Variants of an antibody Fv against a ChsH2 OB-fold protein

The target was a ChsH2 C-terminal OB-fold domain-containing protein from Bacillaceae, and the sequence used may represent a single domain of it. Its site spanned strands and loops, combining a cysteine-rich region with aromatic and charged side chains.

Target sequence: MTITAKYCNNCNYILHADKNHCASCFSDDLETKELKGLGEVYSYTKIHAAPKDYADIAPYYIVLIDLDEGLRITGRYIGESVEINQKVKVDNVDKNAYIFKALEE

Starting antibody: VH: QLQLQESGPGLVKPSETLTLTCTVSGGSISSGGGLFVWIRQPPGKGLEWIGHINLLGNTNYNPSLKSRVTVSVDTSKNQFSLKLNSVAATDTALYYCARVQGSDDRPVEEIWGQGTLVTVSS VL: QSALTQPASVSGSPGQSITISCTGTSSDIGGSLFFSWYQQHPGKAPELMIYKASSRPSGVSDRFSGSKSGNTASLTISGLQAEDEADYYCSSPSKKGYIVFGGGTKLTVL

The predicted pose of the binder on its target:
Amino acid sequence: MTITAKYCNNCNYILHADKNHCASCFSDDLETKELKGLGEVYSYTKIHAAPKDYADIAPYYIVLIDLDEGLRITGRYIGESVEINQKVKVDNVDKNAYIFKALEE
Amino acid sequence: QLQLQESGPGLVKPSETLTLTCTVSGGSISSGGGLFVWIRQPPGKGLEWIGHINLLGNTNYNPSLKSRVTVSVDTSKNQFSLKLNSVAATDTALYYCARVQGSDDRPVEEIWGQGTLVTVSS
Amino acid sequence: QSALTQPASVSGSPGQSITISCTGTSSDIGGSLFFSWYQQHPGKAPELMIYKASSRPSGVSDRFSGSKSGNTASLTISGLQAEDEADYYCSSPSKKGYIVFGGGTKLTVL
């Protein structure tokens, strides 16, 4: 399972997939890249009472993940608990969100 | 906390190849992304970008140096390197390595080495 | 090579404010994400003072402020102190992907 991003062919920075121009050099010469989906938890919030379309999966965590490649990305986390700086990996995509799990041994 | 340290010869003869290595400590070169950069400063003069490389191996070089320069990364040694061919007296400078990372959603972080003086002389 | 034009020197008295300009062409200045200002004291490595044209790294005094409009950027130092005496460089990724530095500005505090 990978995370889709963009790569600037002009200045070599990695960007979010929704970008049309590089924030560094302003180039529009961008290429789609697939990232490994490994990273660390930057922040989280536990959701107990979800909107109607998400009620069957509550409670869950919304997380910001600092990927090893340098992007910070929003996703959901499935697990009993989560901590800041915890190592995680992307598991799947569900309801238009990346789902992360603990990188356990 | 990441730290960068340049290493290499302090004296190089004209026409020879200068090789410098930047060693990263306090963290992995493979974590956090960004660019691995070489900059130089001739004595009493300003800063000049030499080139950079990302972890995918993509490079970009100063047009005035492009024919003579190669930058590389070795993640297994936690290092990146500069190779400058056919040096001349005008290549005498203080050489810095740096790591630059950040995005719209993250603060920009830059970590510079202390610099290493390279003199080109016979 | 200096694609960014800075004044060679500026001076001010303790307590005053000064501004250092940095001007390029539209091809020399890319986006603002890595538009940066550096301070360099003699014998030391450059230190990042401003990134993203106007943001300060942790630990940099709020006496330092940056702005950018079009192809011109400014570093303003308020409440000048003796330790602000240094060389200052602007830096930008160009639209061709090269990193360019200004020629540097020597700040003297009289």

All structures and outcomes described here were predicted by a model, and none was measured. Numbering runs sequentially along each chain, following no antibody scheme. Antibody residues are marked heavy or light, and unmarked residues belong to the target. Each trial was built on and compared with the current lead, initially the starting antibody.

1. Asparagine in place of heavy Arg106 ranked higher and became the current lead. The CDR-H3 arginine had hydrogen-bonded to the Gly70 backbone but lay against Arg72, whereas asparagine made no lasting contact. Relief of charge repulsion probably contributed, although the antibody also shifted, bringing heavy Leu55 and Leu56 against Glu69.

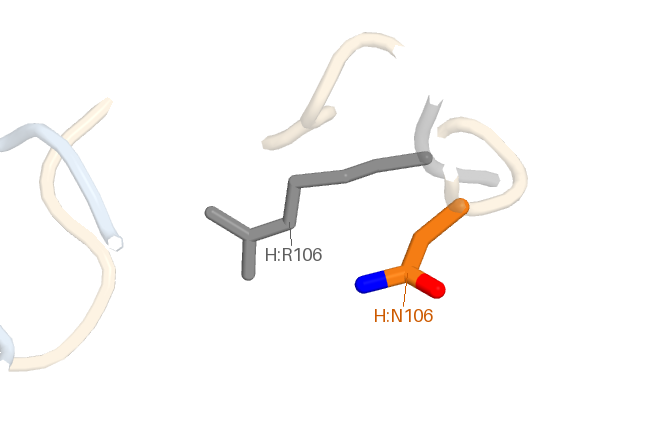
Asparagine (orange) in place of heavy Arg106 (gray), with the old antibody overlaid on the new pose and no target residue (blue in other close-ups) near enough to draw. Dashes in these pictures mark polar contacts in a single prediction; some don't hold up in repeat predictions, and the text doesn't count them.

2. Arginine in place of heavy Gly102, tyrosine in place of light Phe34 and threonine in place of light Ser94 gave a large predicted loss. The phenylalanine had covered the loop from Ala23 to Phe26, but in the shifted complex tyrosine reached only Phe26. Its added hydroxyl may have fitted poorly there.

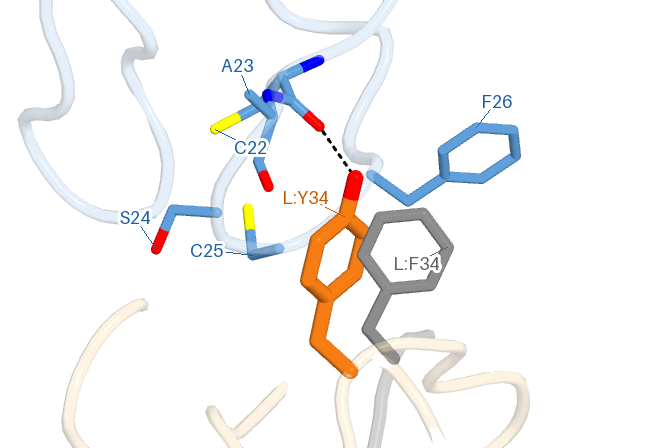
Tyrosine in place of light Phe34, beside Cys22 through Phe26.

3. Glycine in place of heavy Asn58, tyrosine in place of light Phe34 and asparagine in place of light Gly97 ranked far lower. The original residues had engaged Tyr7, Asn10, Asn12 and the Ala23 loop. No reliable complex emerged, leaving the cause unresolved.

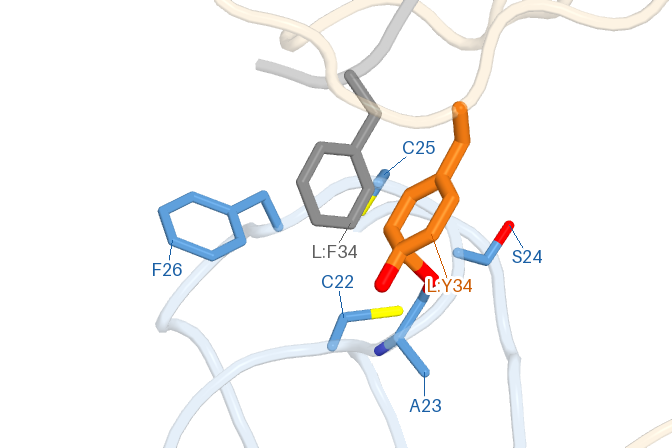
Cys22 through Phe26, with tyrosine in place of light Phe34.

4. With threonine in place of heavy Ser31, isoleucine in place of heavy Leu55, arginine in place of light Ser94 and asparagine in place of light Gly97, computed binding went down sharply. The replaced heavy residues had contacted Asp66 and Glu69, and both light residues had bonded to Asn10 through their backbones. Distortion of CDR-L3 was plausible, but the antibody could not be placed with confidence.

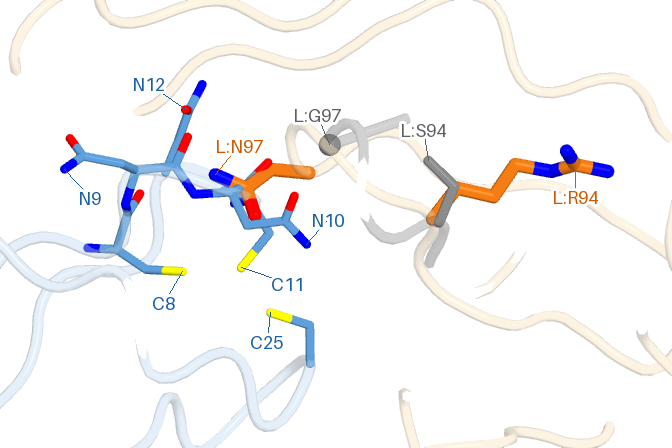
Asparagine in place of light Gly97 and arginine in place of light Ser94, overlaid on the earlier pose near Cys8 through Asn12 and Cys25.

5. Arginine in place of both heavy Gly102 and heavy Asn106, with threonine in place of light Ser94, produced a predicted gain and was carried forward. Heavy Arg102 lay against Ala23 and Ser24 and formed a backbone hydrogen bond to Tyr13, which glycine had only grazed. Light Thr94 kept the bond to Asn10. The added contacts may have outweighed the restored repulsion from Arg72. The mutations at heavy 102 and light 94 had also appeared in trial 2, casting suspicion on the tyrosine there.

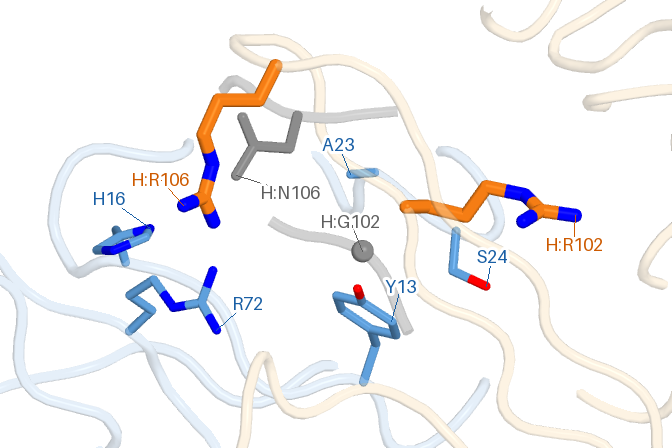
Arginine in place of heavy Gly102 and heavy Asn106, with Tyr13, His16, Ala23, Ser24 and Arg72.

6. Tyrosine in place of heavy His52 was expected to hurt greatly. The CDR-H2 histidine had hydrogen-bonded to Asn12 and the Cys11 backbone, and the variant had no dependable pose. The larger ring probably could not reproduce that close polar fit.

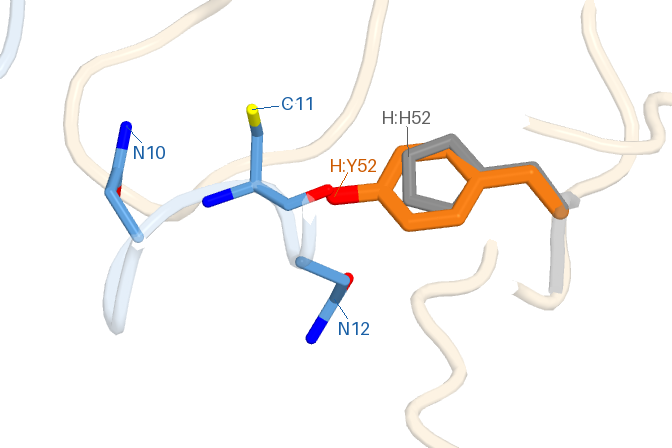
Tyrosine in place of heavy His52, overlaid on the earlier pose beside Asn10, Cys11 and Asn12.

7. Arginine in place of heavy Ser31, methionine in place of light Ser32, arginine in place of light Phe34 and tryptophan in place of light Lys52 ranked higher, giving the next current lead. Light Arg34 retained packing from Ser24 to Phe26 and bonded to the Cys22 backbone. Light Trp52 rested on Ala23 and bonded to its backbone, where lysine had made little contact. Heavy Arg31 lost serine's bonds to Asp66 and Arg72 and brought like charge near the latter, while light Met32 made no stable contact. A better fit to the Ala23 loop seemed the likeliest explanation, though no mutation was isolated.

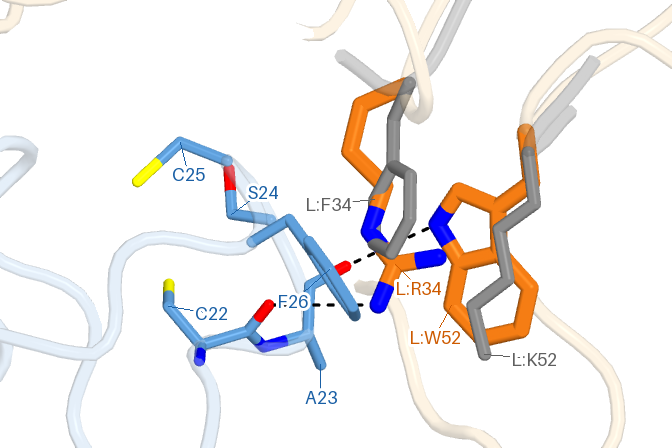
Arginine in place of light Phe34 and tryptophan in place of light Lys52, beside Cys22 through Phe26.

8. Proline in place of heavy Leu35, phenylalanine in place of heavy Arg102 and arginine in place of light Lys96 brought a large predicted loss. Both replaced heavy residues had engaged Tyr13, whereas the lysine only skimmed Asn10. Proline may have distorted CDR-H1, but there was no trustworthy complex to examine.

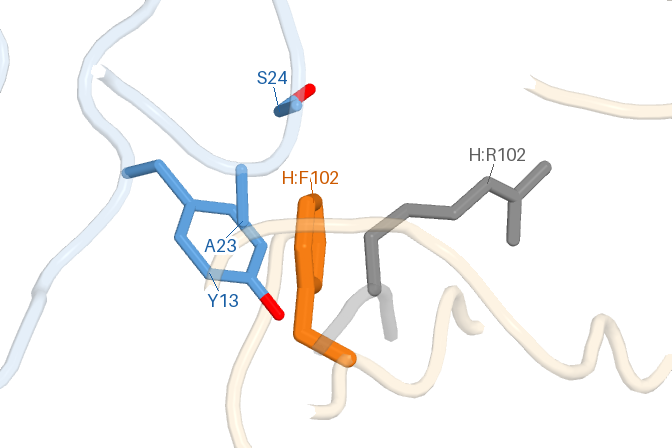
Phenylalanine in place of heavy Arg102, overlaid on the earlier pose near Tyr13, Ala23 and Ser24.

9. Methionine in place of light Arg34 left computed binding essentially unchanged and was not adopted. It still lay against Cys25 and Phe26 but lacked the bond to Cys22, suggesting that a long, flexible side chain mattered more than charge.

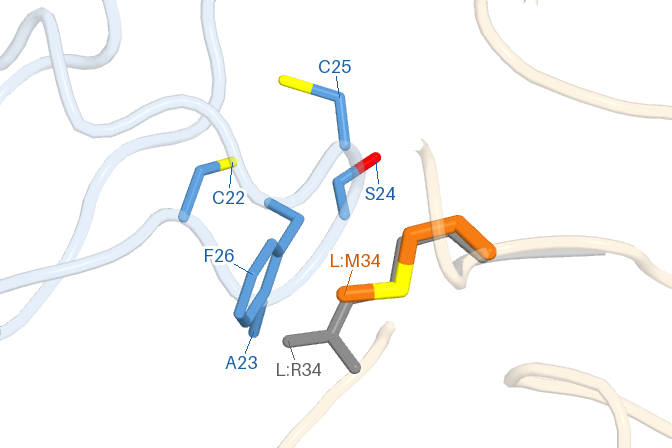
Methionine in place of light Arg34, beside Cys22 through Phe26.

10. Aspartate in place of heavy Leu56, threonine in place of heavy Asn60 and phenylalanine in place of light Pro93 ranked far lower. Aspartate exchanged packing against Ile14, Lys33 and Glu69 for a salt bridge to Lys33. Threonine lost the bond to the Asn10 backbone, and phenylalanine met Cys11 instead of Cys25 as the antibody shifted. New charge pairing apparently could not compensate for the disrupted fit.

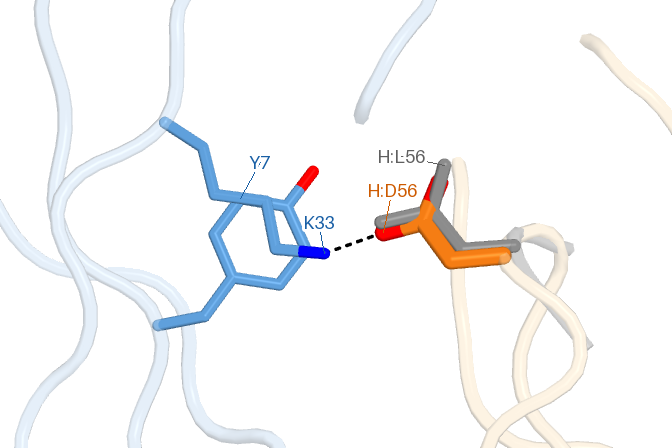
Aspartate in place of heavy Leu56, with Tyr7 and Lys33 and the old antibody overlaid on the new pose.

11. Isoleucine in place of heavy Arg106 was expected to help and joined the current lead. It scarcely reached Arg72, and neighbouring heavy Asp105 gained packing and a hydrogen bond with His16, although heavy Asp104 lost its salt bridge to Lys19. As in trial 1, removing positive charge beside Arg72 appeared favorable.

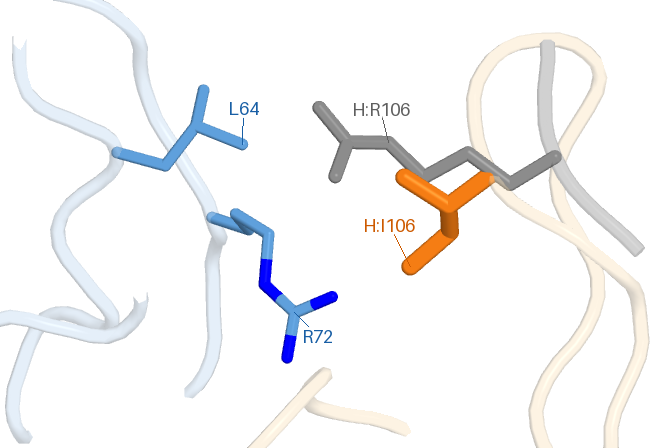
Isoleucine in place of heavy Arg106, near Leu64 and Arg72.

12. With serine in place of heavy Arg31, arginine in place of heavy Gly32 and tyrosine in place of light Arg34, computed binding went down. Serine traded packing against Tyr42 and Asp66 for bonds to Asp66 and Arg72, and tyrosine covered the Ala23 loop. Heavy Arg32 lost glycine's backbone bond to Asp66 and put positive charge near Arg72, a possible source of the decline.

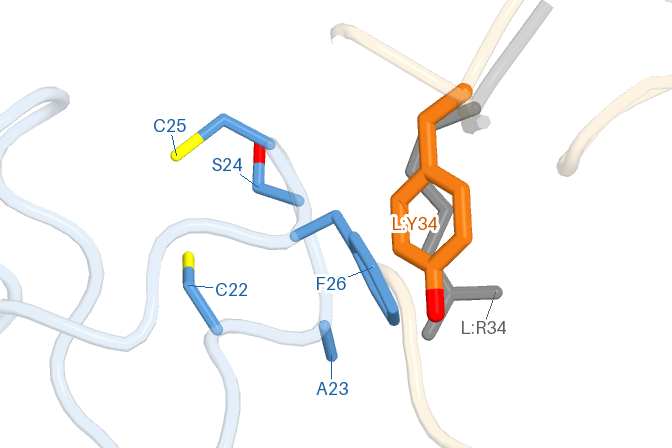
Tyrosine in place of light Arg34, beside Cys22 through Phe26.

13. Lysine in place of heavy Gly34, leucine in place of heavy Asn58, glutamate in place of heavy Asn60 and glycine in place of light Leu33 gave a large predicted loss. The asparagines had contacted Tyr7, Asn10 and Asn12, and light Leu33 had rested against Phe26. With the variant's position uncertain, no single cause could be assigned.

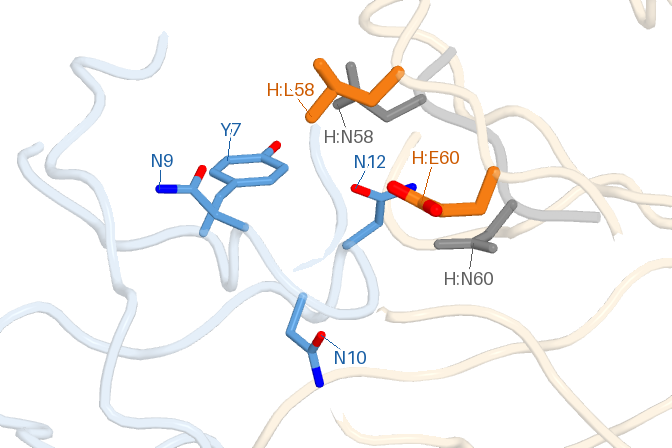
Leucine in place of heavy Asn58 and glutamate in place of heavy Asn60, near Tyr7, Asn9, Asn10 and Asn12.

14. Alanine in place of heavy Ser28 ranked about level and was not retained. Both residues merely brushed Glu40, consistent with a peripheral position.

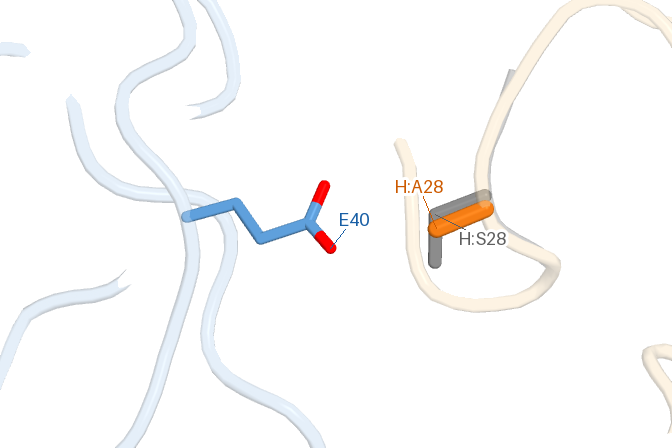
Alanine in place of heavy Ser28, near Glu40.

15. Arginine in place of heavy Leu55, isoleucine in place of heavy Ser103 and threonine in place of heavy Asp105 were together expected to hurt severely. The leucine had leaned on Glu69, and the aspartate had paired with His16 and Lys19. Losing these interactions may have mattered, but no credible pose was obtained.

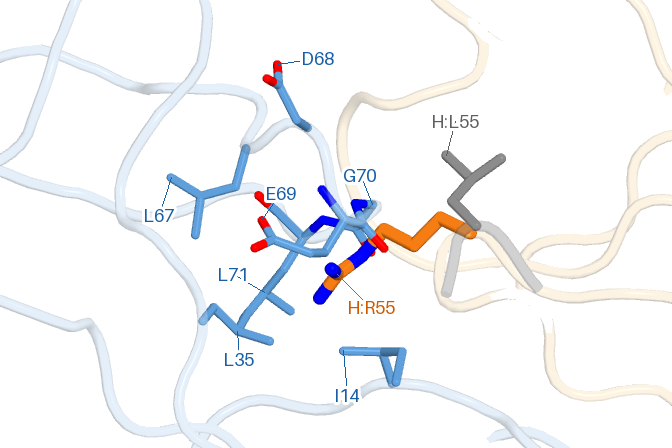
Arginine in place of heavy Leu55, overlaid on the earlier pose near Ile14, Leu35 and Leu67 through Leu71.

16. Lysine in place of heavy Arg31, asparagine in place of heavy Asp105, phenylalanine in place of light Arg34 and tyrosine in place of light Gly97 ranked far lower. Lysine gave up packing against Tyr42 and Asp66, and asparagine kept His16 but lost the Lys19 salt bridge. However, heavy Asp104 took over that bridge and both aromatic residues added packing, so the contacts did not explain the size of the loss.

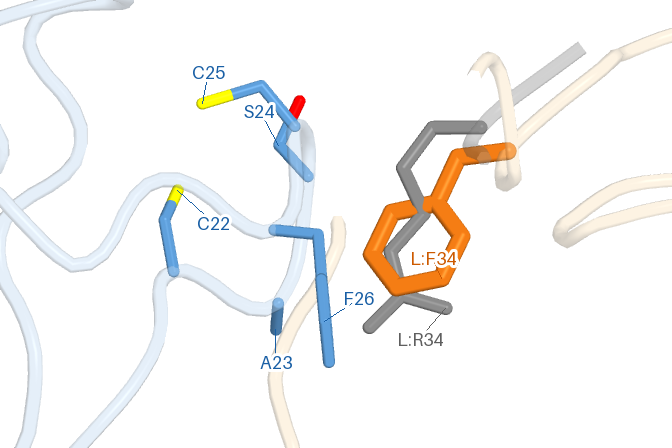
Phenylalanine in place of light Arg34, beside Cys22 through Phe26.

17. Lysine in place of heavy Arg102, valine in place of heavy Ile106 and aspartate in place of light Leu33 left computed binding about the same, and the current lead stood. Lysine preserved the backbone bond to Tyr13, and valine lay against Arg72. Packing by the replaced residues against Ala23, Ser24 and Phe26 was lost, perhaps offset by heavy Asp104 engaging Lys19 and Ala23.

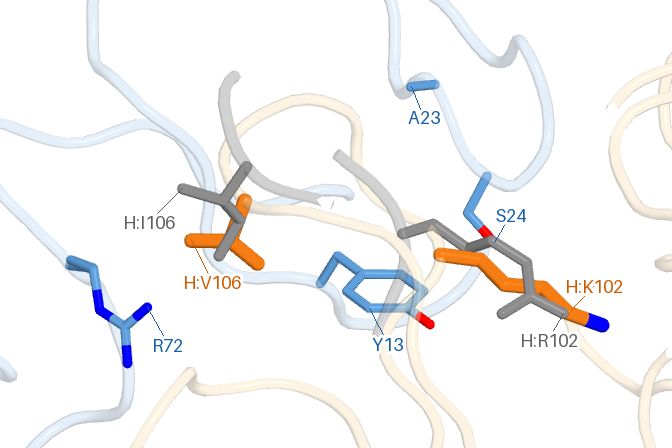
Lysine in place of heavy Arg102 and valine in place of heavy Ile106, with Tyr13, Ala23, Ser24 and Arg72.

The best design was that of trial 11, which ranked far higher than the start and had a confidently predicted interface. It differed from the start by heavy Arg31, Arg102 and Ile106 and light Met32, Arg34, Trp52 and Thr94.

Final antibody: VH: QLQLQESGPGLVKPSETLTLTCTVSGGSISRGGGLFVWIRQPPGKGLEWIGHINLLGNTNYNPSLKSRVTVSVDTSKNQFSLKLNSVAATDTALYYCARVQRSDDIPVEEIWGQGTLVTVSS VL: QSALTQPASVSGSPGQSITISCTGTSSDIGGMLRFSWYQQHPGKAPELMIYWASSRPSGVSDRFSGSKSGNTASLTISGLQAEDEADYYCSSPTKKGYIVFGGGTKLTVL

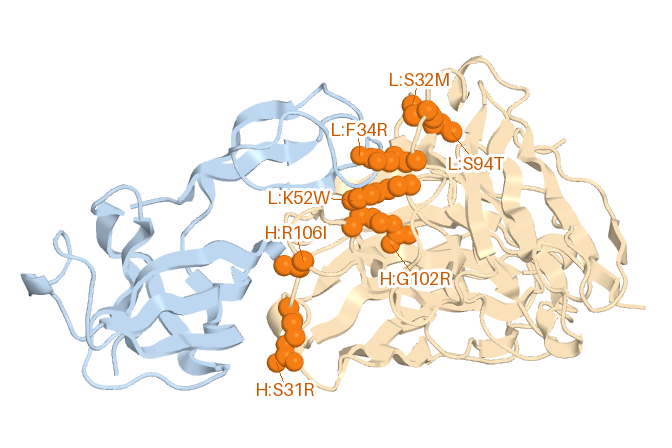
The final complex, with the target pale blue, the antibody pale orange and side chains differing from the start as orange spheres.

The predictions favored a compact polar surface against Asn10 through Asn12, supplied by heavy His52, Asn54, Asn58 and Asn60 and the backbones of light Thr94 and Gly97. Of these, only the histidine was tested alone. Around that surface, the best design placed heavy Leu35 against Tyr13, heavy Leu55 and Leu56 against Glu69, heavy Arg31 and Gly32 at Asp66, and acidic heavy Asp105 by His16 and Lys19. The Ala23 loop appeared to suit long, flexible side chains, arginine or methionine at light 34 and arginine or possibly lysine at heavy 102, alongside light Trp52 and Pro93. The clearest preferences were for an uncharged residue at heavy 106, beside Arg72, and against tyrosine at heavy 52. Combined mutations argued more tentatively against tyrosine at light 34, arginine at heavy 32, and replacing light Gly97 or the tested CDR-H2 leucines and asparagines.